Tuning a nanobody against a DUF7662 domain

The starting design is a 122-residue nanobody that sets all three of its binding loops against a helical patch and a neighboring loop on its target, a DUF7662 domain-containing protein from Alphaproteobacteria. All structures and outcomes here are computed predictions, with no experiments behind them.

Target sequence: MSKYDPLRRFLRRRGTKDVLLTFNEIERIIGGFLPKAAEAPGWWSNTQSPERNRIQSAAWLDAGYHAEPCKERERIRFRQNIDPK

Starting nanobody: QVQLVESGGGSVQAGGSLRLSCAASGSGFSITIMGWYRQAPGKQRELVAAIARNGDTKYADFVKGRFTISRDNAKNTVYLQMNSLKPEDTAVYYCKALVVNVANREVFYDYWGQGTQVTVSS

Co-folded model of the target and the binder:
């Protein structure tokens, strides 16, 4: 449904605790372009709000991941939401 | 097994227009993003414009509204309408297609055309 559904499917199929993707890799996965706003770390927020458009975060959250922008530019780490033992 | 066939290049005077076409053919793949890159002698290949299946576009800053990319998904064809051409637009223009293997959607391939020469004279 969402343009980010391919990212959700990709992360769900991976099933690993830690997935590292560049913006280019994410664009290849979704078959489209990230918006300019994605350059800001806040765009990758894991917080859901009824007042905000969260279609991108729904993709990785529904797949069971949190997004974490890396200190390297244009690179995102997706971590599974499973608590450490 | 995707082939890209470019056409529409040639010589034109500054201020003129050209329309590039790139038709993709092949089977077993889904074509997601198509676009145009260019390379002038002694320079690195650079993005000109790209278009996703849903019609979203991306343009290089140097385009400044002079070029328009479009696609016909039914024909797997991308077009680049180039207006207000300048001598600095002289380059070989390459079509690029990003494809996904329909049997394994984690497998991506970049395919490139052979290039078509665009020459803009003063």
């Amino acid at each position: 449904m969402s343009k980010y559904d391919p990212l959700r499917r990709f992360l769900r199929r991976r099933g690993t605790k830690d997935v590292l993707l560049t913006f280019n890799e994410i664009e290849r996965i979704i078959g489209g372009f990230l918006p300019k706003a994605a350059e800001a770390p806040g765009w990758w927020s894991n917080t859901q709000s009824p007042e905000r458009n969260r279609i991108q975060s729904a993709a990785w959250l529904d797949a069971g991941y949190h997004a974490e922008p890396c200190k390297e530019r244009e690179r995102i780490r997706f971590r599974q939401n499973i608590d450490p033992k | 097994q995707v082939q890209l066939v470019e056409s529409g290049g040639g010589s034109v005077q500054a201020g003129g227009s050209l329309r590039l076409s790139c038709a993709a053919s092949g089977s077993g793949f889904s074509i997601t993003i198509m676009g145009w890159y260019r390379q002038a002698p002694g320079k690195q290949r650079e993005l000109v414009a790209a278009i996703a299946r849903n019609g979203d576009t991306k343009y290089a800053d140097f385009v400044k509204g002079r070029f328009t990319i479009s696609r016909d998904n039914a024909k797997n064809t991308v077009y680049l309408q180039m207006n207000s051409l300048k001598p600095e637009d002289t380059a070989v223009y390459y079509c690029k297609a990003l494809v996904v293997n329909v049997a394994n959607r984690e497998v991506f391939y970049d395919y490139w055309g052979q290039g078509t020469q665009v020459t803009v004279s003063s």

Residues are numbered sequentially along each chain, not by an antibody scheme. In CDR1, the nanobody's Thr32 and Ile33 rest on the target loop made of Gly31, Gly32 and Phe33. In CDR2, Ala50 and Lys58 lie against target Phe33, while Asp56 and Lys58 form salt bridges with target Lys3 and Glu27, respectively.

CDR3 covers the helices. Its Leu98 leans on target Arg28, Phe108 on target Arg28 and Ile29, and Glu106 on target Phe10 and Arg13, while Asp110 forms a salt bridge with Arg28. The nanobody's Lys96 and Arg105 sit near like charges, target Arg28 and Arg9.

Each step mutates the nanobody and is compared with the working design, meaning the best one so far.

Q: What happens when Ala50Pro, Ala52Asp and Phe108Lys go in together?

A: Predicted binding is greatly reduced. The CDR2 alanines sit by target Phe33, and Phe108 covers target Arg28 and Ile29, but the mutant cannot be placed reliably. Lysine may be repelled by Arg28, proline may distort the backbone, and aspartate may fit poorly against the loop. This step cannot separate those effects.

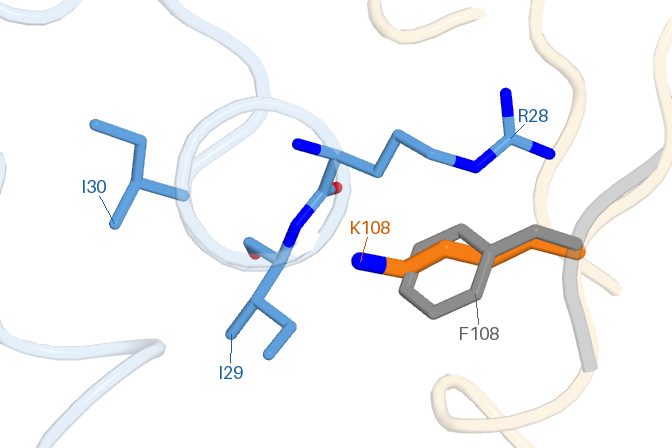
Phe108Lys overlaid on the earlier pose, with the old side chain gray, the new one orange, and target Arg28, Ile29 and Ile30 blue. These views use one predicted model apiece and draw its polar contacts as dashes; the discussion ignores those that don't recur across predictions.

Q: What does Glu106Gly do in CDR3?

A: Predicted binding is essentially unchanged, so the working design stays. Glutamate rests against target Phe10 and Arg13, whereas glycine only grazes Arg13. Those side-chain contacts apparently contribute little overall.

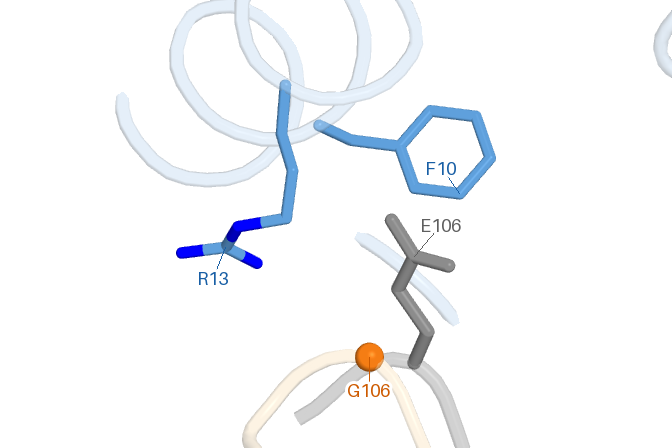
Glu106Gly beside target Phe10 and Arg13.

Q: How does Asp110Thr, further along CDR3, fare?

A: It is predicted to destabilize the complex severely. Aspartate pairs with target Arg28, and with threonine no dependable binding pose emerges. A neutral side chain cannot form that salt bridge, which suggests the charge pair is an anchor.

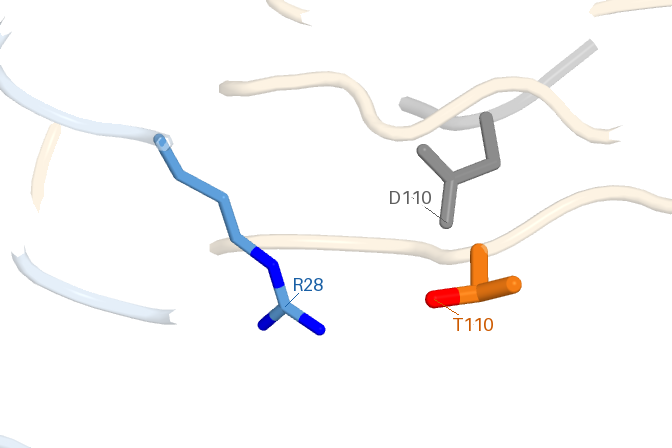
Asp110Thr with target Arg28.

Q: What about combining Ile33Thr in CDR1 with Leu98Trp and Arg105Gln in CDR3?

A: The variant ranks about the same and is not kept. Threonine holds on to target Phe33 but gives up the glycines, tryptophan takes leucine's place against target Arg28, and glutamine removes the like charge near target Arg9 while skimming Phe10 and Arg13.

Elsewhere on the nanobody, Thr32 shifts from target Gly31 to Arg28, Ala52 settles against Gly32, and Arg53 gains a backbone hydrogen bond with Gly31. Its Ala50 leaves target Phe33, and Lys96 is no longer near Arg28. The gains and losses may simply cancel.

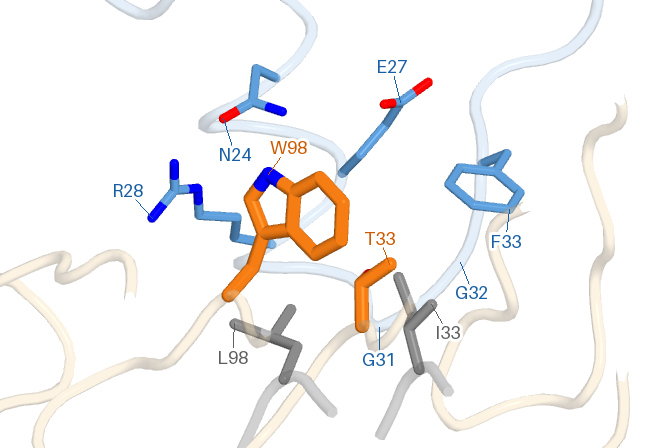
Ile33Thr and Leu98Trp among target Asn24, Glu27, Arg28, Gly31, Gly32 and Phe33.

Q: What is the effect of Glu106Gln?

A: The predicted effect is neutral, and glutamate stays. Glutamine has a similar shape without the charge and makes the same contacts with target Phe10 and Arg13, so glutamate's charge seems to add little here.

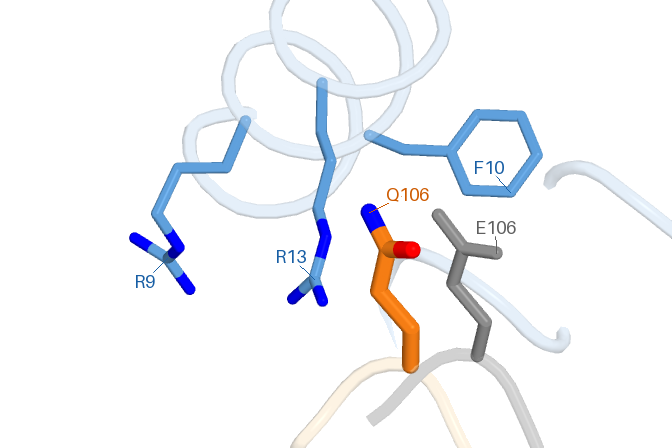
Glu106Gln near target Arg9, Phe10 and Arg13.

Q: How does the design respond to Phe108Leu?

A: It is predicted to bind worse. The aromatic ring lies across target Arg28 and Ile29, while the leucine variant's placement is uncertain. Being hydrophobic appears insufficient, perhaps because a broad, flat ring covers the arginine and its neighbor better than a small branched chain.

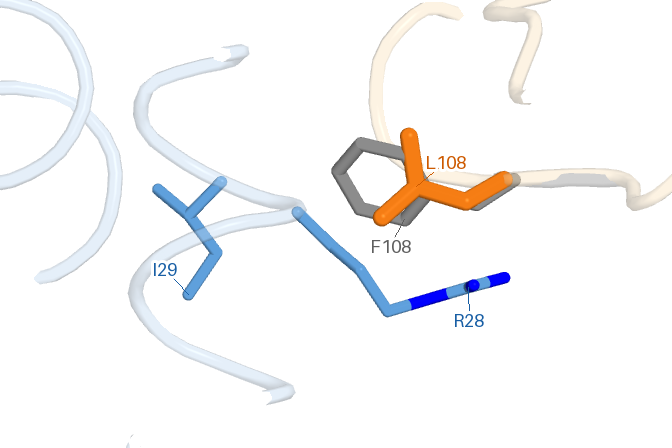
Phe108Leu overlaid on the earlier pose, with target Arg28 and Ile29.

Q: What does Lys58Phe do in CDR2?

A: It ranks far worse. Lysine lies along target Phe33 and offers its charged tip to target Glu27. The mutant yields no trustworthy pose, so the cause is uncertain, but phenylalanine lacks both the charge and the slim, flexible shape that may suit this spot.

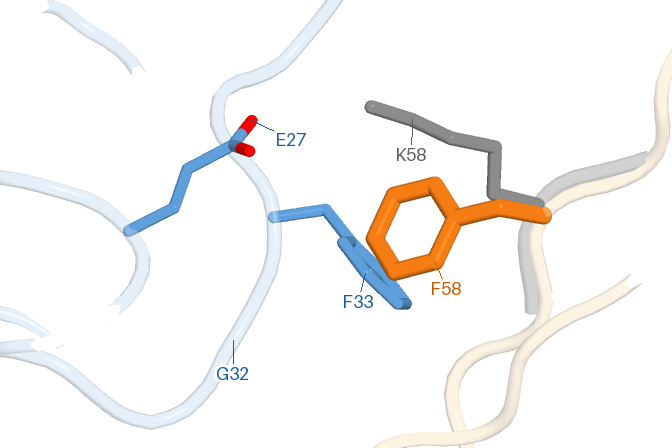
Lys58Phe overlaid on the earlier pose, with target Glu27, Gly32 and Phe33.

Q: What follows from Ala52Asn and Thr57Ile in CDR2, plus Val102Ile in CDR3?

A: The predicted effect is strongly negative. Beforehand, Ala52 and Thr57 only brush the target's Phe33 loop and Val102 has no lasting contact. Afterward, the nanobody has no well-defined position on the target. Such light contacts do not explain the loss, although asparagine might crowd the loop.

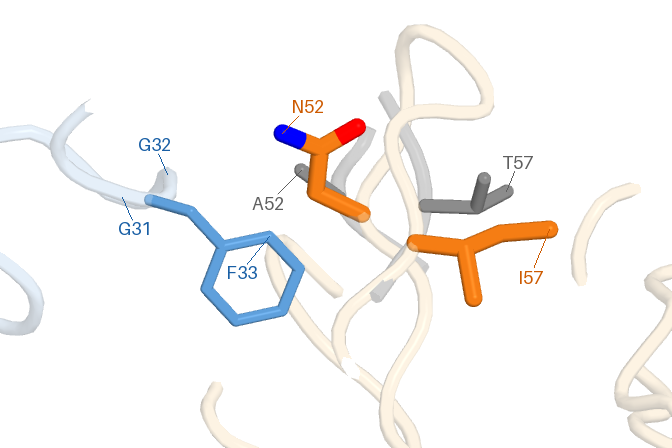
Ala52Asn and Thr57Ile beside target Gly31, Gly32 and Phe33.

Q: What happens with Asp56Lys in CDR2?

A: Predicted binding drops sharply. Aspartate forms a salt bridge with target Lys3, and the mutant cannot be positioned with any certainty. Reversing the charge probably turns an attraction into a repulsion. The starting sequence is still the working design.

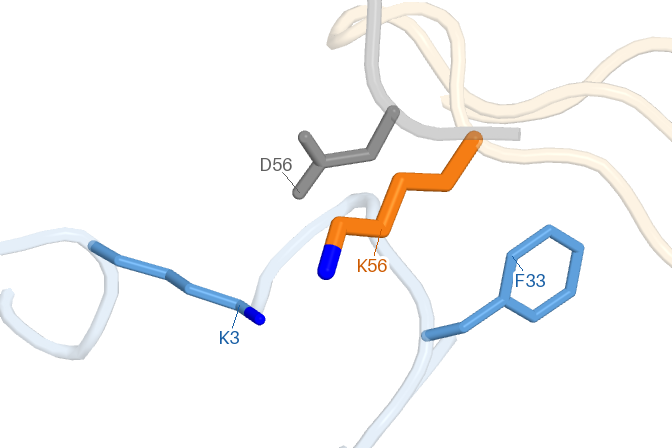
Asp56Lys with target Lys3 and Phe33.

Q: How do Asp56Glu, Val99Thr and Glu106Asp fare together?

A: Predicted binding is improved, and all three enter the working design. The longer Glu56 keeps the bridge to target Lys3 while also resting on target Phe33 and hydrogen bonding to its backbone. Thr99 lightly touches target Arg28, where valine had no stable contact. The shorter Asp106 stays on target Phe10 and trades contact with Arg13 for a salt bridge to Arg14.

CDR1 adjusts too. Thr32 leaves target Gly31 to lie against Arg28 and hydrogen bond to its backbone, while Ile33 exchanges the target's glycines for Glu27. Better-matched acid lengths are a plausible explanation, but no single mutation can take the credit.

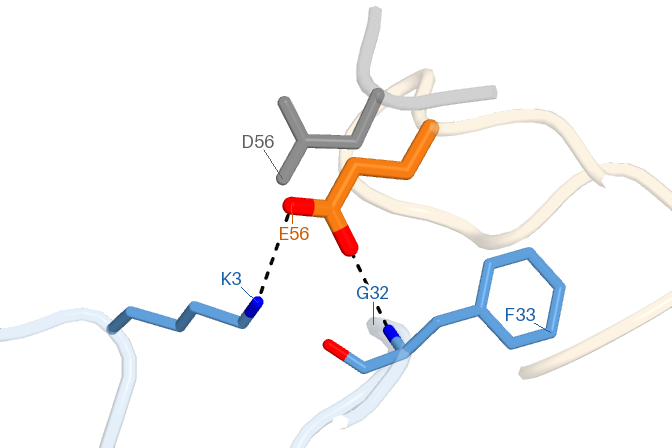
Asp56Glu with target Lys3, Gly32 and Phe33.

Q: What comes of Ile51Leu in CDR2 with Arg105Tyr and Asp110Tyr in CDR3?

A: This variant is predicted to bind much worse. Position 51 loses a faint contact with target Phe33. Tyr105 keeps arginine's contact with target Arg13 without the like charge, but Tyr110 replaces the salt bridge to target Arg28 with a glancing touch. Given the Asp110Thr result, that lost bridge is the leading suspect, though it is not isolated here.

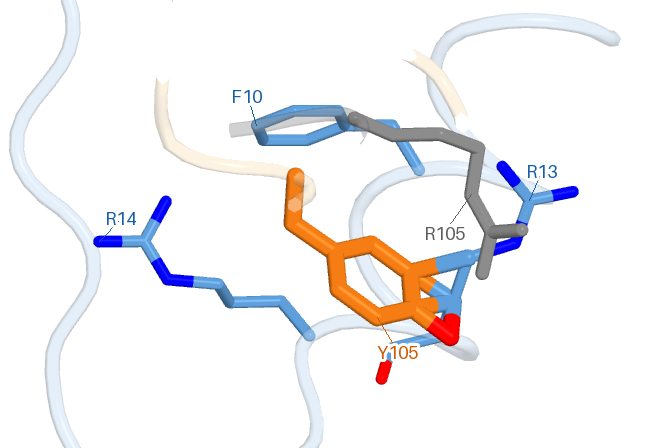
Arg105Tyr near target Phe10, Arg13 and Arg14, with the old nanobody overlaid on the new pose.

Q: What does Val100Ile do in CDR3?

A: It is predicted to stabilize the complex and is carried forward. Valine hardly reaches target Arg28, whereas isoleucine, one carbon larger, nestles against it. The backbones of nanobody Thr99 and Tyr109 also gain hydrogen bonds to Arg28, suggesting that the added bulk helps seat the arginine within CDR3.

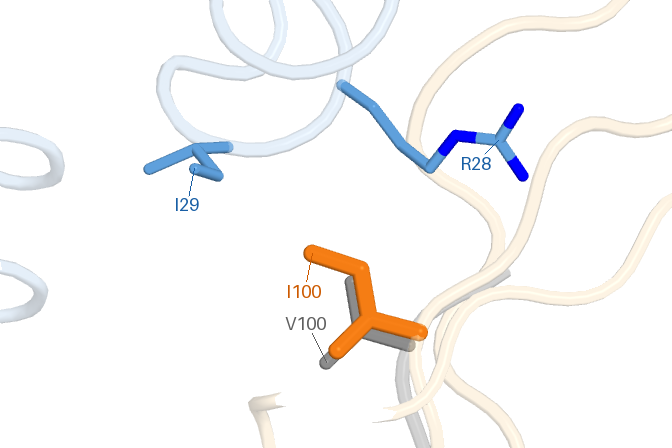
Val100Ile beside target Arg28 and Ile29.

Q: And Thr32Ile in CDR1?

A: The design ranks far worse. Isoleucine still touches target Arg28 and adds Gly31, but it lacks threonine's hydroxyl and loses the hydrogen bond to the Arg28 backbone. Nanobody Thr99 also loses its bond to Arg28, and Asp106 its bridge to target Arg14. The hydroxyl may help align the wider interface.

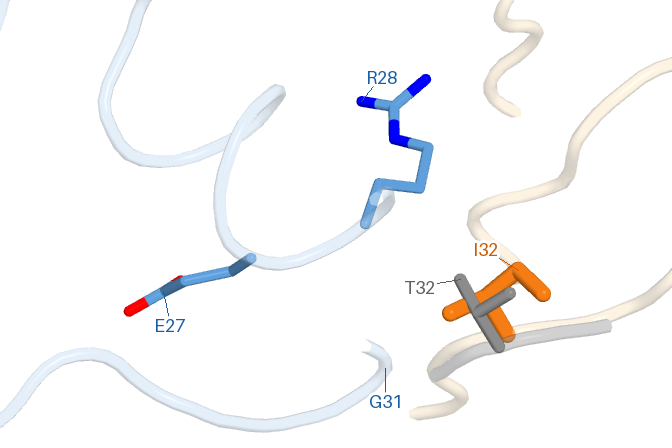
Thr32Ile with target Glu27, Arg28 and Gly31.

Q: How does Tyr109Pro affect CDR3?

A: The predicted effect is positive, and proline joins the working design. Position 109 keeps its backbone hydrogen bond to target Arg28, and neighboring Phe108 gains one. Proline restricts the backbone while leaving its carbonyl available, so it may hold the loop in a shape suited to the arginine.

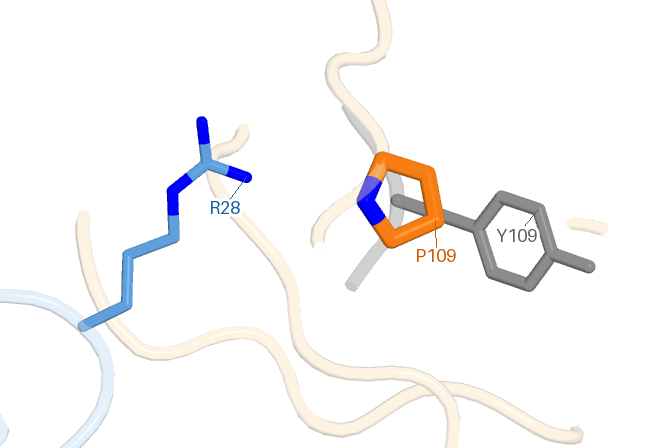
Tyr109Pro beside target Arg28.

Q: What happens when Thr32Ile comes with Arg53Leu and Glu56Asp in CDR2?

A: Predicted binding is heavily reduced. Ile32 again touches target Arg28 and Gly31 without threonine's hydrogen bond. Leu53 loses the backbone bond to Gly31, and Asp56 still contacts target Phe33 but forfeits both the hydrogen bond there and the Lys3 bridge. Nanobody Ile100 and Asp106 also lose packing against target Ile29 and Arg14, respectively. Since Thr32Ile is very costly alone, the share of the other mutations is unclear.

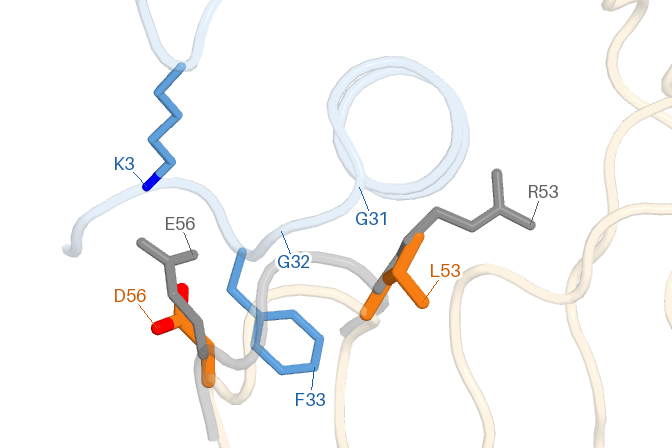
Glu56Asp and Arg53Leu near target Lys3, Gly31, Gly32 and Phe33.

Q: What is the effect of Leu98Gly in CDR3?

A: Predicted binding stays about level, and leucine is retained. Glycine gives up nearly all of leucine's contact with target Arg28, and nanobody Lys96 now sits near that like charge. The contacts alone would suggest a loss, so this side chain seems less important than it looks.

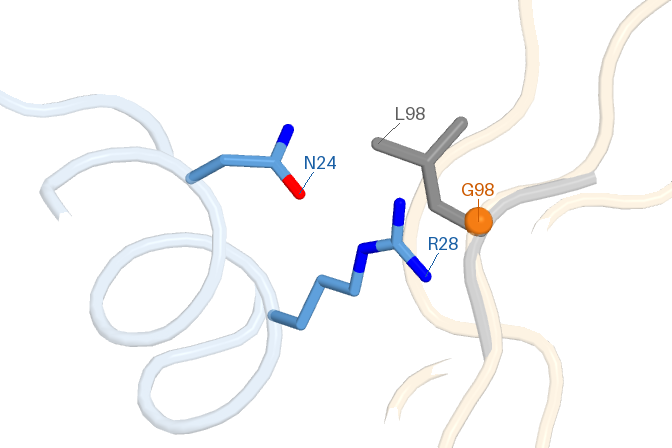
Leu98Gly with target Asn24 and Arg28.

Q: How does Ile33Trp fare in CDR1?

A: It is predicted to destabilize the complex greatly and is dropped. Isoleucine fits against target Glu27, Arg28 and Phe33, while tryptophan keeps only Phe33. The smaller threonine, tolerated in an earlier combination, also touches only Phe33, so excess bulk is a likelier cause than lost contacts alone.

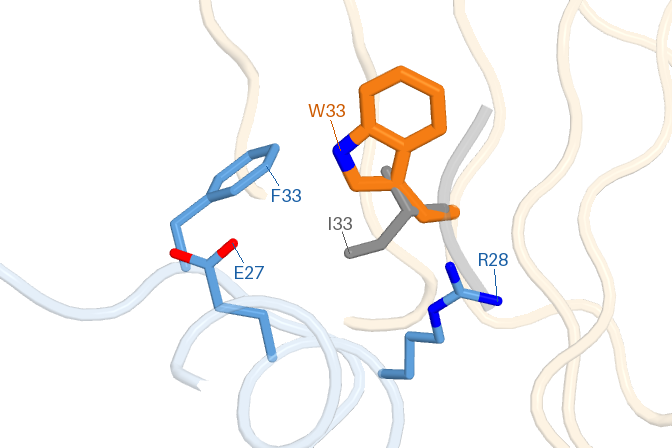
Ile33Trp beside target Glu27, Arg28 and Phe33.

The best design overall carries Asp56Glu, Val99Thr, Val100Ile, Glu106Asp and Tyr109Pro. It ranks far better than the start, and its interface is predicted with confidence.

Final nanobody: QVQLVESGGGSVQAGGSLRLSCAASGSGFSITIMGWYRQAPGKQRELVAAIARNGETKYADFVKGRFTISRDNAKNTVYLQMNSLKPEDTAVYYCKALTINVANRDVFPDYWGQGTQVTVSS

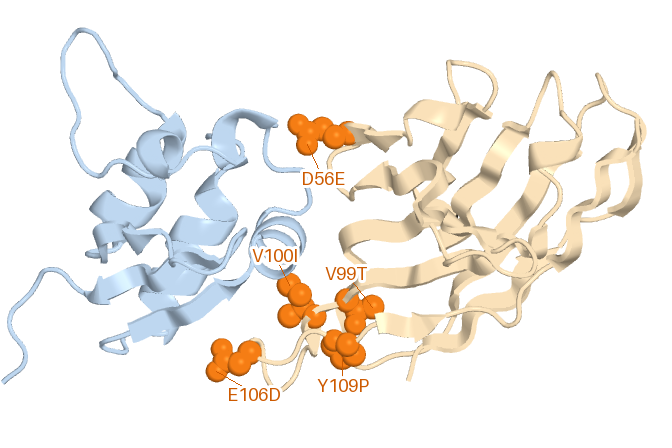
The final complex, with the target pale blue, the nanobody pale orange and the mutated side chains as orange spheres.

The predictions favor a binder built around target Arg28. On this nanobody, that means a negative charge at 110, an aromatic ring at 108, isoleucine's reach at 100 and threonine's hydroxyl at 32. The CDR3 backbone adds hydrogen bonds from 99, 108 and 109, apparently helped by proline at 109.

Around target Phe33, they favor a modest side chain at nanobody position 33 and lysine over phenylalanine at 58, even though the salt bridge to target Glu27 is absent from the final model. The alanines at 50 and 52 look worth keeping, though they change only in combinations. Glu56 and Asp106, which arrive together, pair with target Lys3 and Arg14, while nanobody position 98 is forgiving, as is 106 in the starting design.

The changes to avoid, by these predictions, are a positive charge facing target Lys3, a bulky ring at nanobody position 33 or 58, and loss of the hydroxyl at 32, the ring at 108 or the acid at 110.